# Fitting a helical minibinder to D-glycerate 2-kinase

A surface that mixes aromatic rings, exposed backbone and opposite charges poses a chemical problem: a binder must cover the oily parts without depriving the polar groups of partners. The site considered here, formed by strands and loops of D-glycerate 2-kinase from Methylobacteriaceae, is such a surface. All structures and binding effects described below are computed, and none is measured.

Target sequence: MTGPRYVEEHTAQWRGVSLRIQWEPRFLNTNALAQPGHLQIESTAPRRAPLPITETGYLSWFTAPALVQESGGPVAFVLQWLDAEASGPAWAQAEGDRQQLTLFG

Starting minibinder, 71 residues: DEVEEFIKFLNEHGEGVAQLLFRANYAILRGDKKKARLLKKVAEELLKRVDDEKDKEGLRFAINDLSEFLN

This is the structural model for those sequences.
Amino acid sequence: MTGPRYVEEHTAQWRGVSLRIQWEPRFLNTNALAQPGHLQIESTAPRRAPLPITETGYLSWFTAPALVQESGGPVAFVLQWLDAEASGPAWAQAEGDRQQLTLFG
Amino acid sequence: DEVEEFIKFLNEHGEGVAQLLFRANYAILRGDKKKARLLKKVAEELLKRVDDEKDKEGLRFAINDLSEFLN
């Protein structure tokens, strides 16, 4: 990270997975009506562990800062998003598959 | 040319790069590979035309994200 801008650095835990969350609330220099905020979300322990929002354990995501603020900040936003996606059938199937491989492996 | 038509659309709304960044994320979320291919080409062309360093950074993130999704 270089230059005069600010990127918030956060850590969190989600269901035993450690996360690094970077949040840049005003990503562009524009006066656009829909100014993007930028999230970078990474599993750090286990390193690059899959999440309901990313199979590779890293996600770059542009979103409205107002939505993040309404959730109570970037950590709350990400944890709520993870919980919501973990309820879907795709995540339940992927989690079951990973557990089967552990039993056989 | 579909790329030029989309760039014209973005310019008419005055929020071209910001709109592109949100639309790229949405295409990935929806699994829409056809739209993702178009948006990647649009982002690559815009990267040649913009001067602002933060616009360039955003376009580079979008191109990388779309590339990973498409591969």
């Amino acid at each position: 990270m270089t230059g005069p801008r600010y990127v918030e650095e956060h850590t969190a835990q989600w269901r035993g997975v450690s996360l690094r969350i970077q949040w840049e609330p005003r990503f562009l220099n524009t006066n656009a009506l829909a100014q993007p905020g930028h999230l970078q979300i990474e599993s750090t322990a286990p390193r690059r562990a899959p999440l309901p929002i990313t199979e590779t354990g890293y996600l770059s995501w542009f979103t409205a800062p107002a939505l993040v603020q309404e959730s109570g900040g970037p950590v709350a936003f990400v944890l709520q998003w993870l919980d919501a996606e973990a309820s879907g059938p795709a995540w339940a199937q992927a989690e079951g598959d990973r557990q089967q491989l552990t039993l056989f492996g | 040319d579909e790329v030029e038509e989309f760039i014209k659309f973005l310019n008419e709304h005055g929020e071209g790069v910001a709109q592109l960044l949100f639309r790229a994320n949405y295409a990935i979320l929806r699994g829409d590979k056809k739209k993702a291919r178009l948006l990647k080409k649009v982002a690559e062309e815009l990267l040649k035309r913009v001067d602002d360093e933060k616009d360039k950074e955003g376009l580079r993130f979008a191109i990388n994200d779309l590339s990973e999704f498409l591969n």

The binder meets the target mainly through helices 2 and 4. Each step makes one or two replacements in the parent sequence, meaning the best design so far, and is judged against it.

## The target's loops and the backbone at Phe62

Q: What happens when the binder takes Phe22Ser in helix 2 and Lys54Arg in helix 4?

A: The design ranks worse, and the parent sequence stays. Binder Phe22 lies against target Ala34, Pro36, Phe62 and Thr63, whereas serine finds no lasting contact. Arg54 keeps the salt bridge to target Glu24 and adds hydrogen bonds to Asn29 and the Arg26 backbone, though it leaves Leu28. Binder Asp65 also loses its hydrogen bond to target Ser60. The lost nonpolar cover at position 22 is a plausible cause, but this step does not separate the replacements.

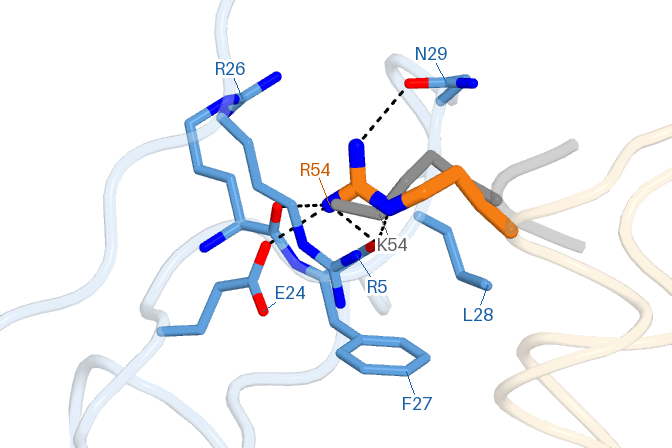
Lys54Arg near target Arg5, Glu24, Arg26, Phe27 and Asn29, with the old side chain gray, the new one orange and the target's residues blue. In every panel, a dashed line is a polar contact in that particular model; a bond that most other predictions lack is treated as absent in the text.

Q: How does Asn25Ser, alone in helix 2, fare?

A: Predicted affinity is higher, and Ser25 joins the parent sequence. Like asparagine, serine touches target Trp61 and hydrogen-bonds to the backbone of Phe62, but it also nestles against Phe62. The shorter side chain may let the helix sit more snugly on the strand while still satisfying the backbone. The gain comes even though binder Glu15 loses touch with target Ala32.

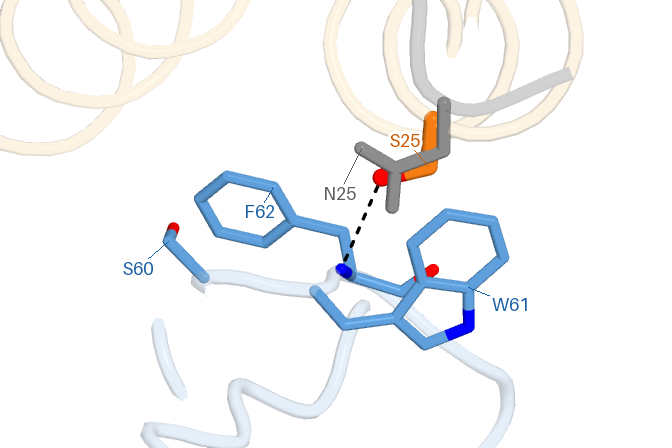
Asn25Ser beside target Ser60, Trp61 and Phe62.

## The nonpolar faces of helices 2 and 4

Q: What follows from Phe61Asp in the binder's helix 4?

A: It scores far below the parent sequence and is dropped. The Phe61 ring rests among target Phe27, His38, Gln40, Ser60 and Phe62. With aspartate, the binder cannot be placed reliably, so there are no new contacts to inspect. A small charged group is probably a poor substitute for a ring among these largely aromatic neighbors.

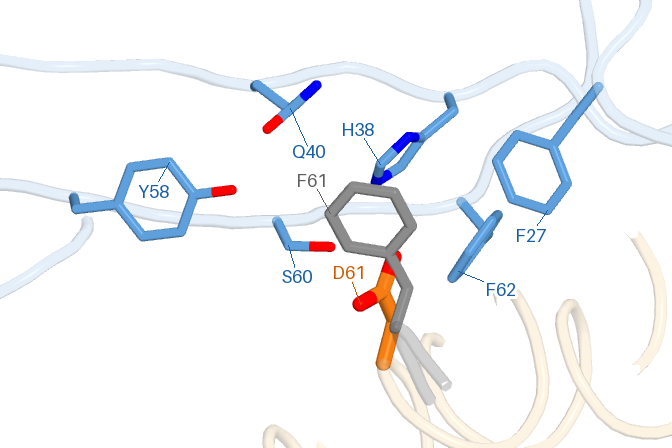
Phe61Asp with target Phe27, His38, Gln40, Ser60 and Phe62.

Q: Where does a binder with both Phe22Met and Phe61Tyr rank?

A: It ranks about level with the parent sequence, and neither replacement is kept. Met22 retains target Ala34 and Pro36 and reaches Phe62, giving up Gln35, Thr63 and Ala64. Tyr61 keeps the old ring's neighbors except Ser60 and adds a hydrogen bond to target Gln40, while binder Glu15 regains target Ala32. Both side chains seem tolerated, although opposing effects could be cancelling.

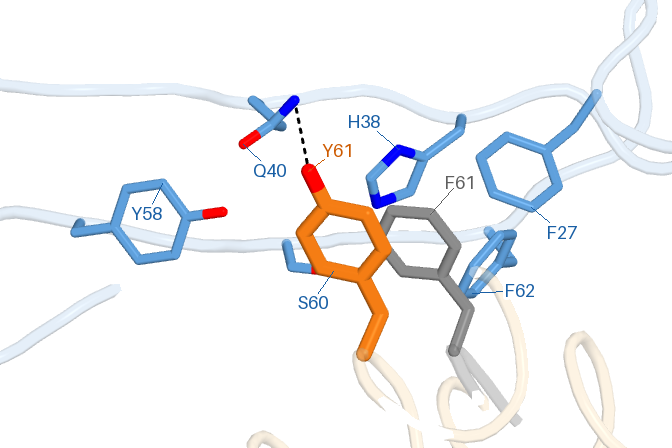
Phe61Tyr among target Phe27, His38, Gln40 and Phe62.

Q: What does Val17Leu do in helix 2?

A: Predicted affinity is essentially unchanged, so valine stays. Either side chain leans on target Leu28, suggesting that valine already supplies the nonpolar surface useful here. Binder Glu15 picks up contact with target Ala32 and a hydrogen bond to the Leu33 backbone, with no evident benefit.

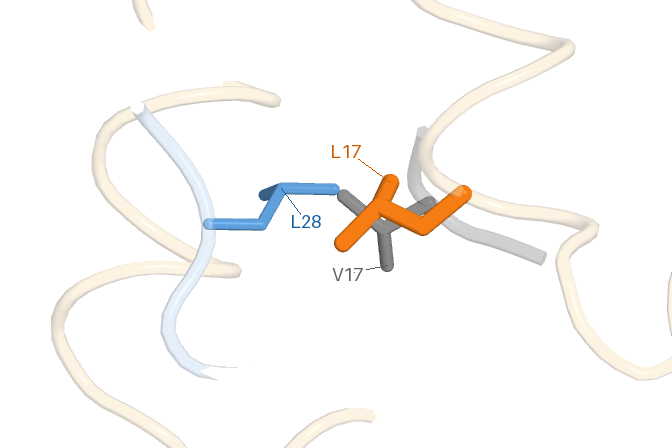
Val17Leu next to target Leu28.

Q: How does the binder respond to Phe61Trp?

A: This replacement is expected to hurt and is set aside. Tryptophan touches the same target residues as phenylalanine: Phe27, His38, Gln40, Ser60 and Phe62. The contacts therefore do not explain the decline, though the larger ring may fit the space less comfortably.

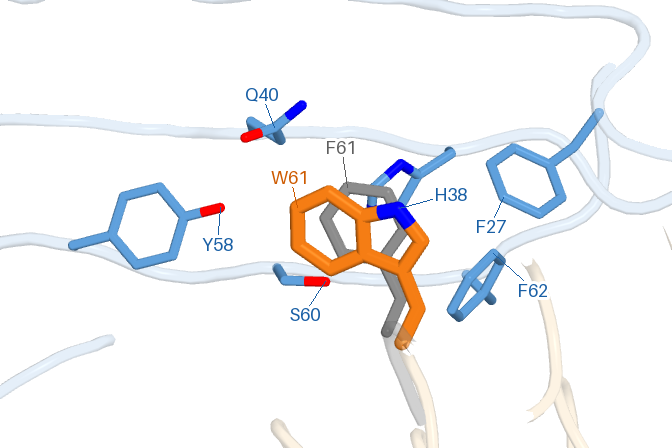
Phe61Trp amid target Phe27, His38, Gln40, Ser60 and Phe62.

Q: What comes of changing neighbors in helix 2 with Leu21Trp and Phe22Leu?

A: The pair ranks far worse, leaving the parent sequence in place. Before the change, binder Leu21 sits against target Leu28 and Phe62, and binder Phe22 covers target Ala34, Gln35, Pro36, Thr63 and Ala64. Afterward, no trustworthy arrangement of the complex emerges. Crowding by tryptophan is one possibility, but this step alone cannot assign the cause.

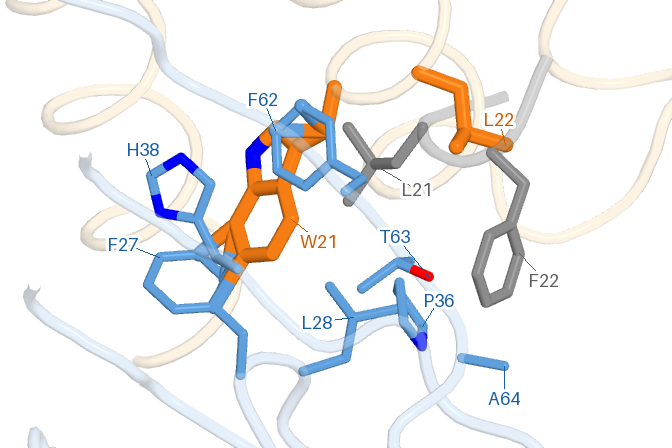
Leu21Trp and Phe22Leu with target Leu28, Pro36, Phe62 and Thr63.

Q: What is the effect of Lys8Arg in helix 1 together with Phe22Leu?

A: The combination is predicted to boost binding greatly, and both replacements enter the parent sequence. Neither lysine nor arginine at position 8 holds a contact with the target. Leu22 touches only target Pro36 and Thr63, a smaller footprint than phenylalanine's, and binder Glu15 returns to target Ala32.

These contacts do not readily explain so large a gain. Leucine may fit the patch better, or Arg8 may act through the binder's own fold, and neither can be credited alone. The result does point to Trp21 as the likelier problem in the previous step.

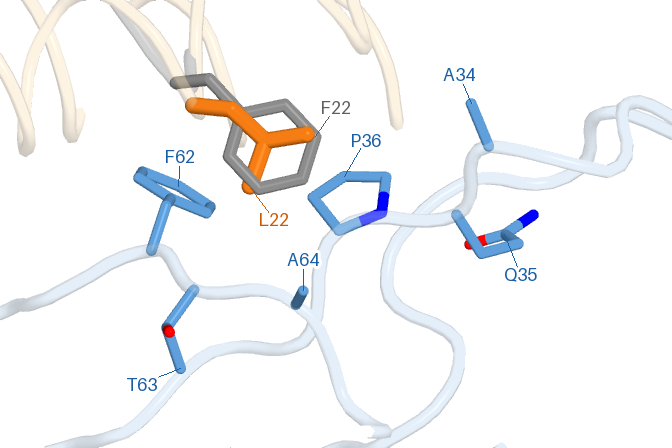
Phe22Leu beside target Ala34, Gln35, Pro36, Thr63 and Ala64.

Q: How do Leu38Phe in helix 3 and Phe61Asp perform together?

A: Predicted affinity is much lower, and both are discarded. Binder position 38 has no persistent target contact with either side chain. Asp61 hydrogen-bonds to target Ser60 and still touches Phe62, but gives up Phe27, His38 and Gln40. Binder Asp65 loses its hold on target Ser60, and binder Ser25 no longer presses against target Phe62, although binder Leu21 gains target Pro36. The pattern casts suspicion on Asp61.

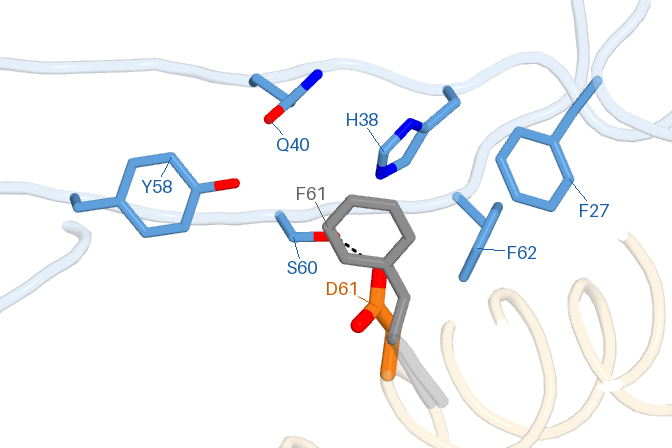
Phe61Asp near target Phe27, His38, Gln40, Ser60 and Phe62.

Q: What does Phe61Asp do by itself in the current parent sequence?

A: It ranks far worse and is not retained. The same contacts are lost and gained as in the previous step, so the damage does not require Leu38Phe. A hydrogen bond to target Ser60 apparently cannot repay the loss of the ring's broad packing, particularly when binder Asp65 loses its own bond to that serine.

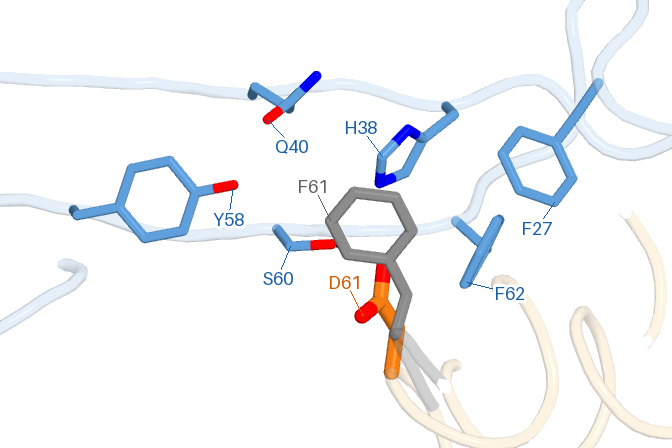
Phe61Asp shown with target Phe27, His38, Tyr58, Ser60 and Phe62.

## Around target Phe27 and its charged neighbors

Q: How does the binder rank with His13Gln in helix 1 and Lys54Arg?

A: It scores about the same as the parent sequence, which stays. Position 13 makes no sustained target contact before or after. Arg54 preserves lysine's salt bridge to target Glu24, hydrogen bond to the Phe27 backbone and contact with Asn29. Its packing moves from target Phe27 to Arg5, a like charge close to either side chain, and binder Leu21 also loses target Phe27. Keeping the polar links may be enough to hold the ranking steady.

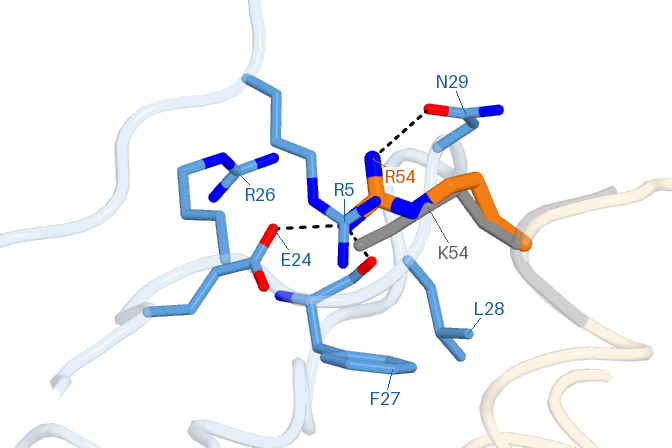
Lys54Arg beside target Arg5, Glu24, Phe27 and Asn29.

Q: What results from pairing Leu21Ile with Phe61Asn in the binder?

A: The pair is predicted to diminish binding sharply and is rejected. Ile21 keeps target Phe62 but trades Phe27 and Leu28 for Pro36, while Asn61 touches only Phe62. The binder shifts on the site, losing the packing of its Ala18 on target Pro36 and its Ser25 on target Phe62, as well as the salt bridge from its Glu57 to target Arg5. Ring loss at position 61 would fit the aspartate results, though the branching of isoleucine may contribute.

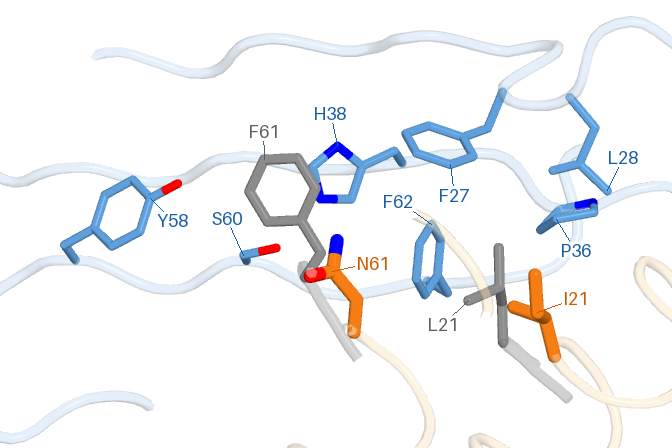
Leu21Ile and Phe61Asn with target Phe27, Leu28, Pro36, His38 and Phe62.

Q: What is the outcome of Lys54Ala in helix 4?

A: The design scores below the parent sequence, so lysine remains. Alanine touches target Leu28 but forfeits the salt bridge to Glu24, the hydrogen bond to the Phe27 backbone, and the packing against Phe27 and Asn29. Binder Leu21 loses target Phe27 too. This spot appears to favor a long side chain with a positive, hydrogen-donating tip.

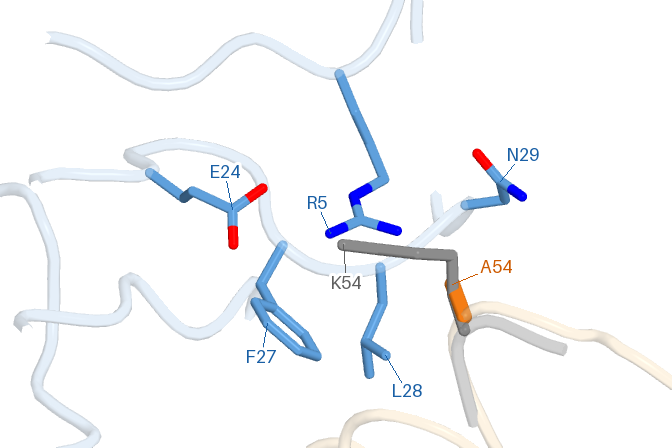
Lys54Ala near target Glu24, Phe27, Leu28 and Asn29.

Q: How does Lys54Arg fare on its own?

A: It makes little difference to predicted affinity and is not adopted. Arginine maintains the links to target Glu24 and the Phe27 backbone, and lies against Arg5, Leu28 and Asn29. Packing on target Phe27 is lost from both this position and binder Leu21. The two positive residues seem interchangeable, which supports Phe22Ser as the cause of the first step's decline, although the parent sequence differs there.

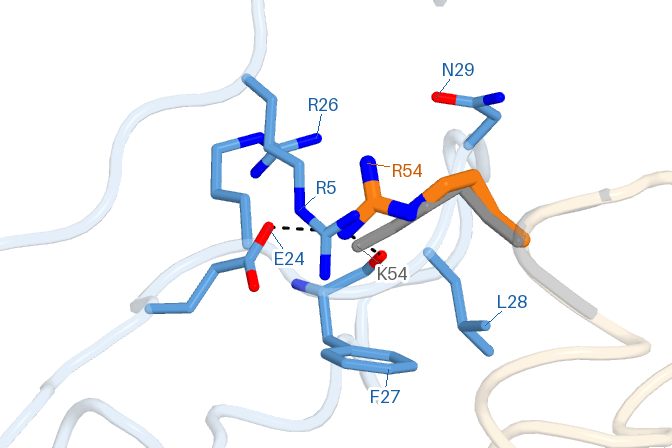
Lys54Arg among target Arg5, Glu24, Phe27, Leu28 and Asn29.

Q: What happens with Gln19Met in helix 2 and Glu57Asp in helix 4?

A: Together they are expected to hurt badly, and neither is carried forward. Binder Gln19 only grazes target Ala34, whereas binder Glu57 forms a salt bridge with target Arg5 and rests on Phe27. The variant's position on the target is too uncertain for contacts to be read. Aspartate keeps the charge but may be too short to serve both partners, though an effect of Met19 cannot be excluded.

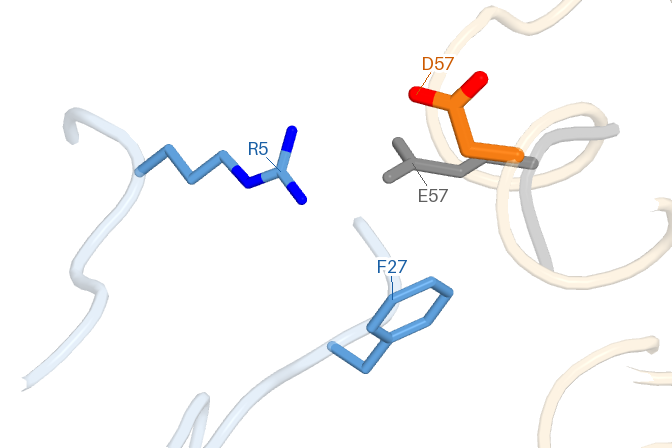
Glu57Asp with target Arg5 and Phe27, the variant overlaid on the parent design's pose.

Q: How do Lys54Arg and Asp65Asn, both in helix 4, affect the ranking?

A: The ranking hardly moves, and the parent sequence is retained. Arg54 again holds target Glu24 and the Phe27 backbone. Binder Asp65 touches and hydrogen-bonds to target Ser60, while Asn65 bonds to that residue's backbone. Binder Leu21 swaps target Phe27 for Pro36, and binder Ser25 and Phe61 lose their packing against target Phe62 and Gln40, respectively. Since Lys54Arg alone is neutral, the negative charge at position 65 seems dispensable.

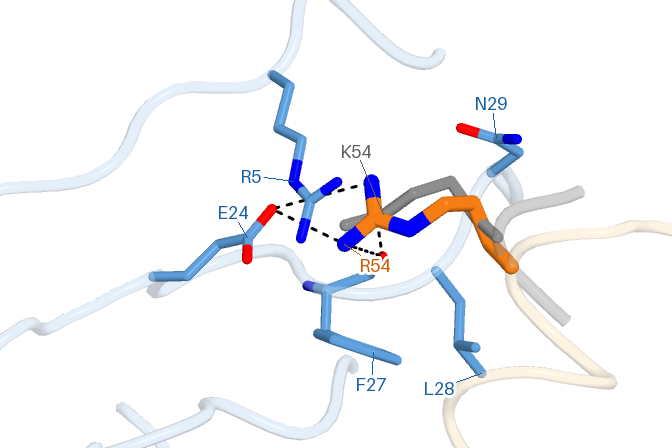
Lys54Arg with target Arg5, Glu24, Phe27, Leu28 and Asn29.

## The whole interface

The best design carries Lys8Arg, Phe22Leu and Asn25Ser. It ranks far better than the starting design, and its interface is predicted with confidence.

Final sequence: DEVEEFIRFLNEHGEGVAQLLLRASYAILRGDKKKARLLKKVAEELLKRVDDEKDKEGLRFAINDLSEFLN

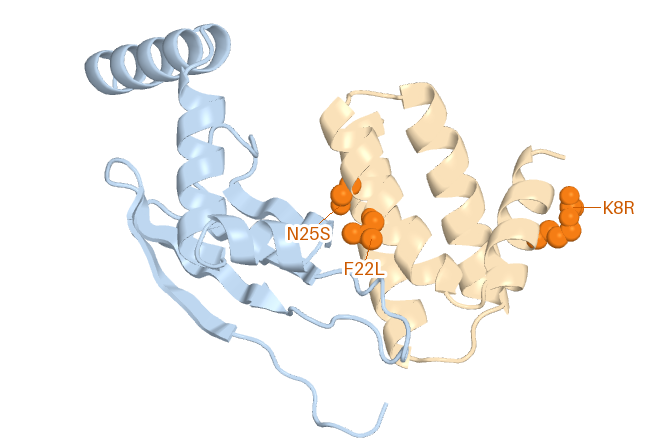
The final complex, with the target pale blue, the binder pale orange and the side chains that differ from the start as orange spheres.

Along helix 2, the predictions favor a nonpolar face. Binder Val17 and Leu21 cover target Leu28, with Leu21 also reaching Phe27 and Phe62. Binder Ala18 and Leu22 meet target Pro36, and binder Ile28 and Leu29 lie on target Trp61. Position 22 appears to want a hydrophobic side chain, although leucine's advantage is seen only alongside Arg8. At position 25, serine is preferred to asparagine, combining close packing with a hydrogen bond to the backbone of target Phe62.

Along helix 4, the predictions favor a single aromatic ring at position 61, phenylalanine or perhaps tyrosine, against target Phe27, His38 and Phe62. They also favor lysine or arginine at position 54 for target Glu24, and probably glutamate at position 57 for target Arg5. Aspartate or asparagine can serve at position 65 beside target Ser60.

The clearest choices to avoid are aspartate or tryptophan at binder position 61 and alanine at position 54. Paired replacements also argue, less directly, against Trp21, Ser22, Asp57 and Asn61 in the binder.